Mutating an antibody Fv against a VOC family protein

The target is a VOC family protein from Pseudomonadota: MRIQGIYAALAATDIAVAEEFYTKLFDRGPDDRPMENLIQWRNVAGANIQIFKDGENAGSSLCTIVVPDMADARASLQAVGLRLSGEREGSFGKIAKLNDPDGNQITLAEPPR

The starting Fv, numbered sequentially along each chain, is: VH: QVQLVQSGAEVKKPGASVKVSCKASGYTFTDYFIHWVRQAPGQGLEWMGYIYPSVGSTSYHQNFKDRVTMTRDTSISTAYMELSRLRSDDTAVYYCARGLFEDSIKGPFGIWGQGTTVTVSS VL: DIVMSQSPSSLSASVGDRVTITCKSSQSLINKNTGIALLAWYQQKPGKSPKLLIYWANKLQSGVPDRFSGSGSGTDFTLTISSLQPEDFATYYCQQSRLGFTFGQGTKLEIK

Computed backbone of the complex, before any changes:
């Protein structure tokens, strides 16, 4: 099977609300809108992400974003009104949590040195 | 102090429209969802829809989607609900309510306006 | 829509009584990621707006007396008032927010 691309998907109840949140999170608007209820970001650190309208599954999606520096990520997110929670540190490095408007959970991870 | 203050009572004839305002104060208006809920005399609470003031995105319950329009004016921190083609069974108290948590769709409704009575009679 | 059913529709009680009101949902209200039940309880007095009492099934809203408590599992929920006070006579509503927003039909609590 030849693969031309892969998109990881997050479910949302409201595409316009989700677009605002993920534009802040990714520091740019979506790259494509293939249809009314679907928005896409390509090459977010080598990954493709899409948000699609699915009220039944919204709030159950998971995503991990790897960052080089948690303090820098926290400051950048605070500047756009996003606040991290559940910050923890250990041998695994640092982790924090961020929920989108539907309660989909985004984990930020800073690897150990 | 966080407040939602609604416009005054309205009396309308069948077929008319009504527009209820909800002025927010004491918090950042664009950070919270505003919901509209109505209550007919002697009846329970009925969710009508929400607006997210930051982008103006709306979602309406199926029973109202053809007749309701929710809008906002962020410059005066005010949300609006307009219900068209009024019927006598639209007689109710109409509430605006703010979500408890900022930027969360899922409620619950932590702050309520005082309600606006709309009477529809021939 | 997720259907919310309250029981009883009304009840009479005396000051000092322990009162229990139940709410049942047609589907689970659990968010699978957090384990939180997306259920709230409201109090409404005649001519007044609803007031949030309990959220996430068992969390007491700020400023609400601790004689109010909530409990329950994914479909079956309970509001308890441990010792009724004169100001507690009101109508009580449960509300789900897992899929859209639905209120129970209400439970009217009256003085005996």
């Amino acid at each position: 099977m030849r693969i031309q691309g892969i998109y990881a998907a997050l479910a949302a109840t409201d595409i316009a609300v989700a677009e605002e949140f993920y534009t802040k999170l990714f520091d740019r608007g979506p790259d494509d809108r293939p249809m009314e209820n679907l928005i896409q970001w390509r090459n977010v650190a080598g990954a493709n992400i899409q948000i699609f309208k699915d009220g039944e599954n919204a709030g159950s999606s998971l995503c991990t974003i790897v960052v080089p520096d948690m303090a820098d990520a926290r400051a950048s997110l605070q500047a756009v009104g996003l606040r991290l929670s559940g910050e923890r540190e250990g041998s695994f490095g640092k982790i924090a949590k961020l929920n989108d408007p539907d309660g989909n959970q985004i984990t930020l991870a800073e690897p150990p040195r | 102090q966080v407040q939602l203050v609604q416009s005054g009572a309205e009396v309308k004839k069948p077929g008319a429209s009504v527009k209820v305002s909800c002025k927010a104060s004491g918090y950042t208006f664009t950070d919270y969802f505003i919901h509209w809920v109505r209550q007919a005399p002697g009846q329970g609470l009925e969710w009508m829809g929400y607006i997210y003031p930051s982008v103006g995105s709306t979602s309406y319950h199926q029973n109202f989607k053809d007749r309701v329009t929710m809008t906002r004016d962020t410059s005066i921190s005010t949300a609006y609900m307009e219900l068209s083609r009024l019927r006598s069974d639209d007689t109710a108290v109409y509430y605006c309510a703010r979500g408890l948590f900022e930027d969360s769709i899922k409620g619950p409704f932590g702050i309520w306006g005082q309600g606006t009575t709309v009477t529809v009679s021939s | 829509d997720i259907v919310m059913s309250q029981s009883p529709s009304s009840l009479s009680a005396s000051v000092g009584d322990r009162v229990t009101i139940t709410c049942k949902s047609s589907q689970s209200l659990i968010n699978k990621n957090t384990g939180i039940a997306l259920l709230a309880w409201y109090q409404q007095k005649p001519g007044k707006s609803p007031k949030l009492l309990i959220y996430w099934a068992n969390k007491l809203q700020s400023g609400v007396p601790d004689r109010f408590s909530g409990s329950g599992s994914g479909t079956d929920f309970t509001l308890t008032i441990s010792s009724l006070q004169p100001e507690d006579f009101a109508t009580y509503y449960c509300q789900q927010s897992r899929l859209g927003f639905t209120f129970g039909q209400g439970t009217k609590l009256e003085i005996k």

Every complex described here is a computed model, and every binding outcome is a prediction drawn from such models rather than a measurement.

What happens on mutating F to I at position 33 of VH, in CDR-H1? Predicted affinity decreases sharply. The phenylalanine ring rests against V17 in a target helix, whereas the mutant cannot be placed on the target with confidence. Isoleucine is also hydrophobic, so the ring's shape or reach probably matters. The starting design remains the template, the best design so far, on which the next mutation is made.

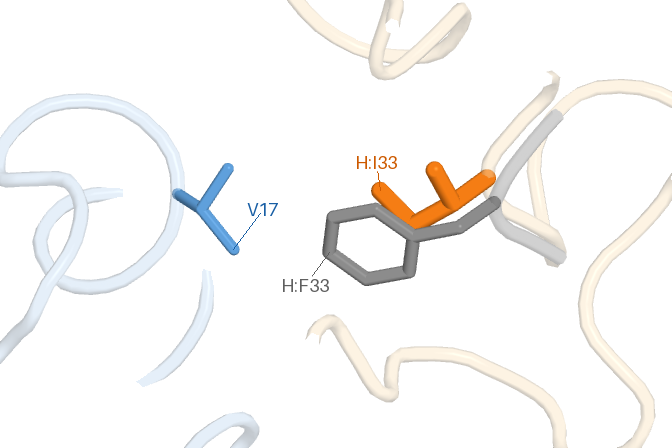
F to I at VH position 33 beside target V17, with the old side chain gray, the new one orange and target residues blue. The close-ups each come from a single predicted structure, whose polar contacts are dashed; the text counts only contacts that most of the models share.

How does N to L at position 33 of VL, in CDR-L1, fare? It comes out far behind in the prediction. The asparagine hydrogen-bonds to the backbone of target G59 and lies against S60 and L62; with leucine, no reliable complex emerges. Leucine is similar in size but has no polar group, which suggests that this target loop needs a hydrogen-bonding partner.

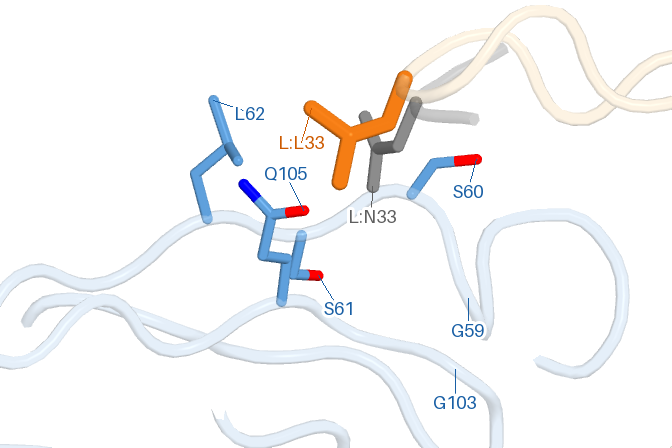
N to L at VL position 33, with target G59, S60 and L62.

What follows from Y to E at position 52 of VH, in CDR-H2? The mutation is predicted to impair binding severely. Tyrosine does two jobs, covering target V17 and hydrogen-bonding to E20, and the mutant's binding mode is uncertain. Glutamate would remove the ring and bring a negative charge near the acidic E20, either of which could account for the loss.

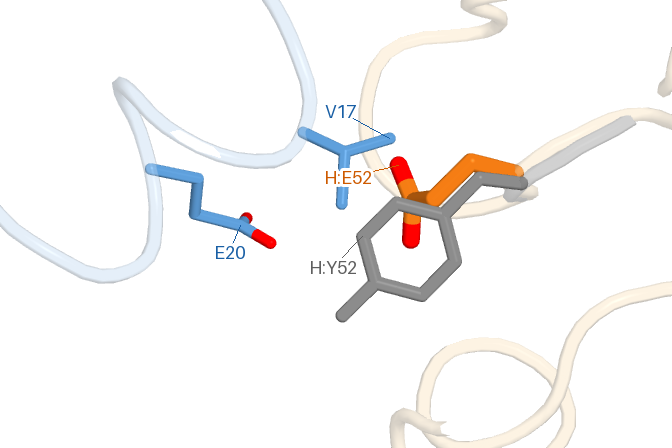
Y to E at VH position 52, overlaid on the template's pose, with target V17 and E20.

In the same loop, what does V to F at position 55 of VH do? It gives a much poorer predicted binder. Valine fits against target A16 and E20, while the phenylalanine variant finds no convincing placement. The space beside this helix may be too shallow for a ring.

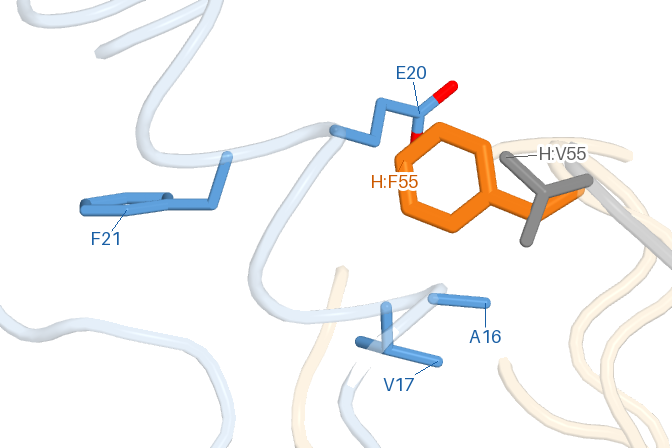
V to F at VH position 55, overlaid on the template's pose, with target A16, V17, E20 and F21.

Does Q to Y at position 27 of VL, in CDR-L1, change anything? The mutant is inferior by the score. Glutamine only grazes target E56, yet with tyrosine the modeled complex becomes unreliable. So faint a contact does not explain the decline.

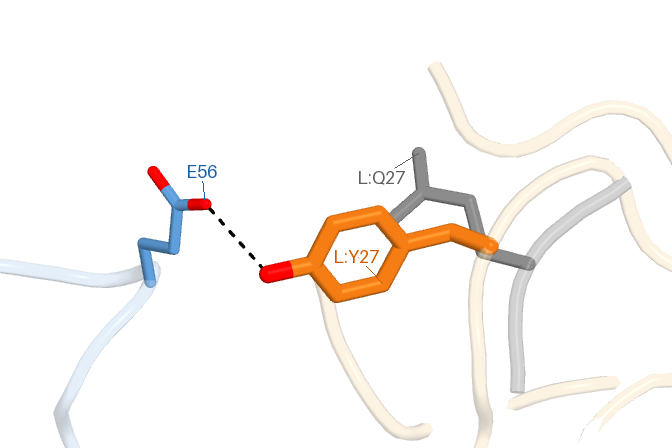
Q to Y at VL position 27, with target E56.

What about Q to E at position 61 of VL, in CDR-L2? Predicted affinity is essentially unchanged. Neither side chain keeps a contact with the target, so the added charge is probably too remote to matter. The template is still the starting design.

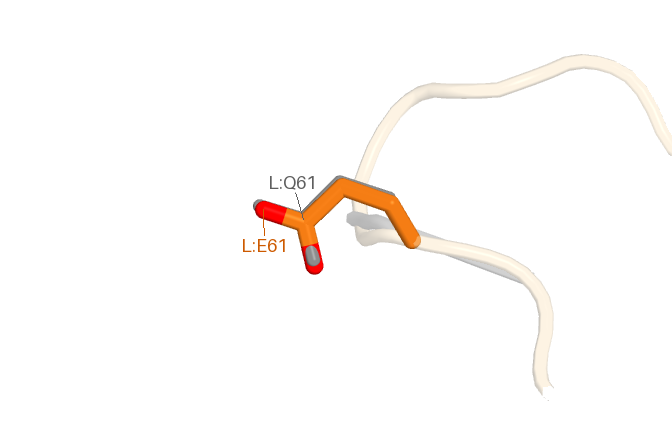
Q to E at VL position 61, with no target residue near enough to draw.

Where does D to N at position 103 of VH, in CDR-H3, leave the design? It comes out ahead in the prediction. Aspartate brushes target P101, and asparagine brushes both G81 and P101, a difference that explains little. Since the mutation removes a negative charge while preserving size, it may ease repulsion from target D100 and D102, which flank the proline. This mutant becomes the template.

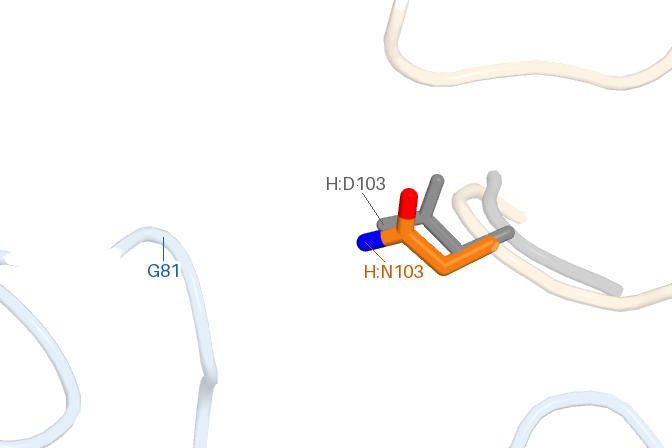
D to N at VH position 103, with target G81.

How does the new template respond to R to Y at position 98 of VL, in CDR-L3? Predicted affinity decreases greatly, and arginine stays. The arginine forms a salt bridge with target E56, and the tyrosine variant has no dependable modeled position. This round alone cannot separate the loss of the bridge from the cost of introducing a rigid ring, which may fit poorly here.

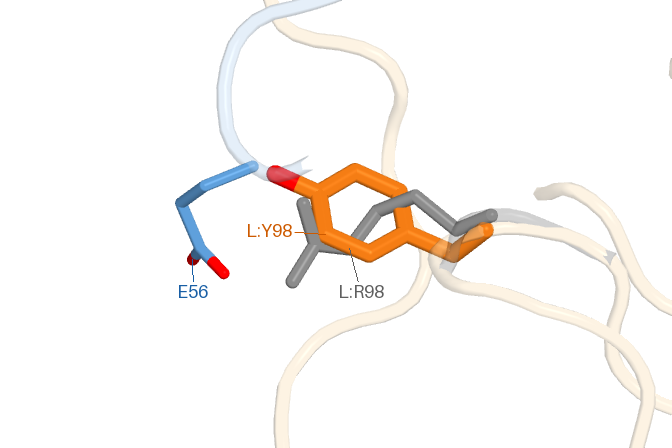
R to Y at VL position 98, overlaid on the template's pose, with target E56.

Next door, what is the effect of L to S at position 99 of VL? The result is a poorer predicted binder, which is set aside. Leucine makes light contact with target G55 and E56, while serine holds none. The small polar side chain presumably falls short of a loop that leucine can just reach.

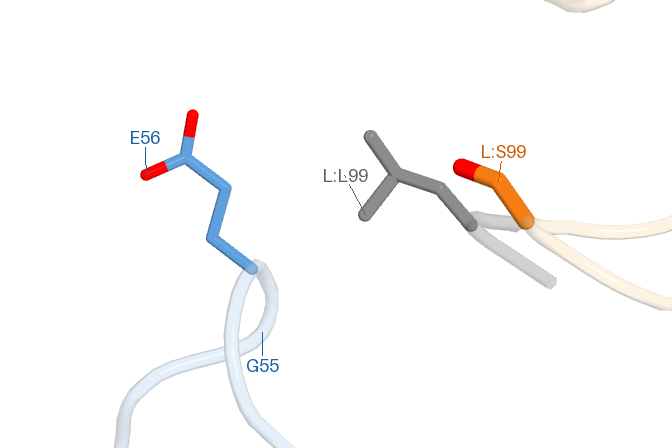
L to S at VL position 99, with target G55 and E56.

What comes of T to R at position 34 of VL, in CDR-L1? The two designs are about level in the prediction, so the template keeps threonine. Threonine skims target Q105, and the longer arginine skims N99 and G103 as well. These glancing contacts include no salt bridge or close packing, and they appear to add little.

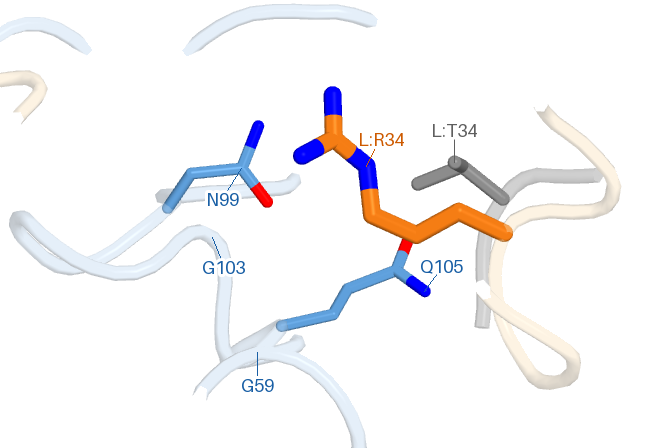
T to R at VL position 34, with target G59, N99, G103 and Q105.

How does S to Y at position 104 of VH, in CDR-H3, turn out? It is predicted to improve binding. Serine hardly reaches target P101, whereas tyrosine lies against both P101 and D102. Nearby, VH K106 gains a hydrogen bond to the backbone of target A58. Aromatic rings often pair well with proline, and this one may also help settle CDR-H3 against the target. VH Y104 joins N103 in the template.

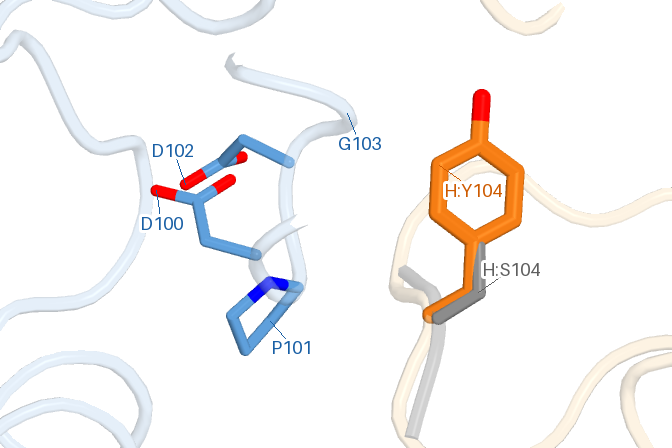
S to Y at VH position 104, with target D100, P101, D102 and G103.

What does N to Y at position 103 of VH bring? The mutant is superior by the score and becomes the template. Where asparagine only brushes target G81 and P101, tyrosine nestles against F21, L82, D100 and P101 and hydrogen-bonds to the backbone of N99. Like asparagine it is uncharged, but it seems also to have the length to reach a largely hydrophobic patch and a polar partner beside it.

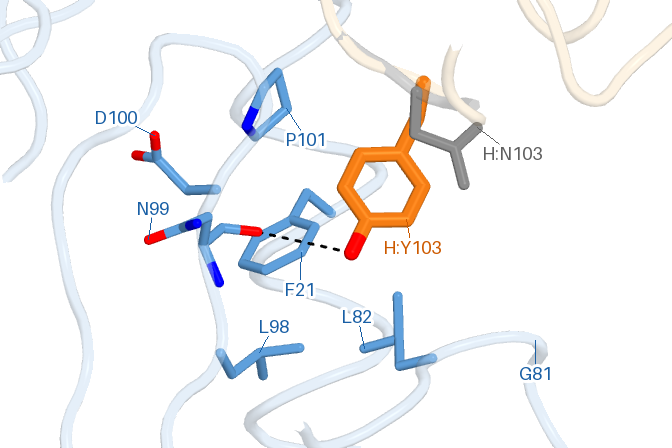
N to Y at VH position 103, with target F21, L82, N99, D100 and P101.

Does L to V at position 100 of VH, also in CDR-H3, matter? The mutant comes out far behind in the prediction and is dropped. Neither residue has a lasting contact with the target, but other contacts disappear. VH Y103 loses its hydrogen bond to target N99 and its packing against D100, and VL L99 no longer rests on target E56. The leucine probably supports the binding loops from within, in a way that the shorter, beta-branched valine cannot.

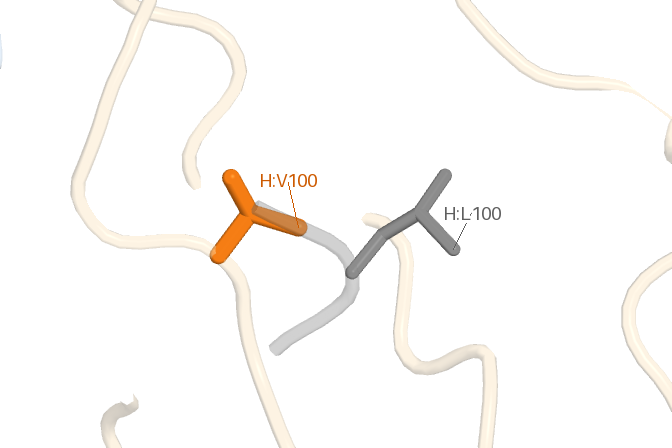
L to V at VH position 100, with the template overlaid on the mutant's pose and no target residue near enough to draw.

What happens with R to D at position 98 of VL? Predicted affinity stays about the same, and the template retains arginine. The salt bridge to target E56 is gone, and aspartate makes no persistent contact of its own. Elsewhere, VH I105 gains packing against target V17 while VH Y103 loses it against D100. The bridge thus looks dispensable, or at least replaceable, and the earlier loss with tyrosine more likely reflects the ring's fit, although the template has changed between those rounds.

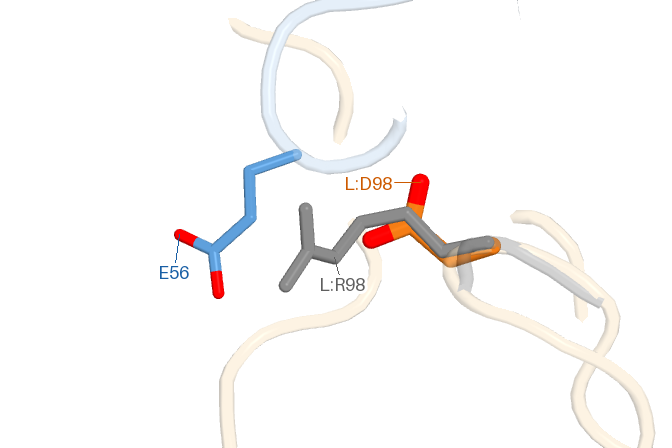
R to D at VL position 98, with target E56.

The best design overall carries D to Y at position 103 of VH, reached by way of asparagine, and S to Y at position 104 of VH. It is a far better predicted binder than the starting Fv, and its interface is modeled with confidence. Its sequence is: VH: QVQLVQSGAEVKKPGASVKVSCKASGYTFTDYFIHWVRQAPGQGLEWMGYIYPSVGSTSYHQNFKDRVTMTRDTSISTAYMELSRLRSDDTAVYYCARGLFEYYIKGPFGIWGQGTTVTVSS VL: DIVMSQSPSSLSASVGDRVTITCKSSQSLINKNTGIALLAWYQQKPGKSPKLLIYWANKLQSGVPDRFSGSGSGTDFTLTISSLQPEDFATYYCQQSRLGFTFGQGTKLEIK

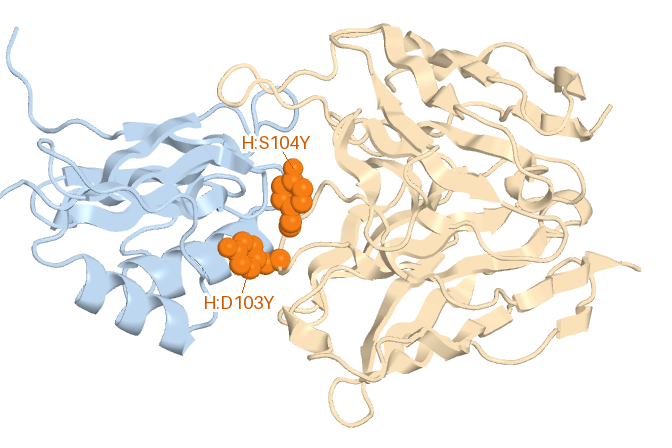
The whole final complex, with the target pale blue, the binder pale orange and the side chains that differ from the start as orange spheres.

Against this target, the predictions favor tyrosines at VH positions 103 and 104. The first reaches target F21, L82 and the backbone of N99, and the second covers P101 and D102. Around them in the final model, VH E102 pairs with target R83, VH I105 makes a backbone hydrogen bond with target P101, and VH K106 bonds to the backbone of target A58, though no round tests these residues. Leucine is preferred to valine at VH position 100, apparently as a support for this loop.

At the target helix bearing A16, V17 and E20, the predictions favor keeping the ring of VH F33, the ring and hydroxyl of VH Y52, and the compact VH V55. The hydroxyl-bearing VH Y50, S54 and S57, also untested, add hydrogen bonds to target D14 or E20. On VL, the favored residues are a polar N33 to meet the target backbone around G59 and S60, and L99 to reach target E56.

The changes to avoid, by these predictions, are the aromatic substitutions tried at VH position 55 and VL positions 27 and 98, an acid at VH position 52 facing target E20, and smaller replacements for VH L100 or VL L99. Adding charge at VL position 34 or 61, or reversing it at VL position 98, brings no expected gain.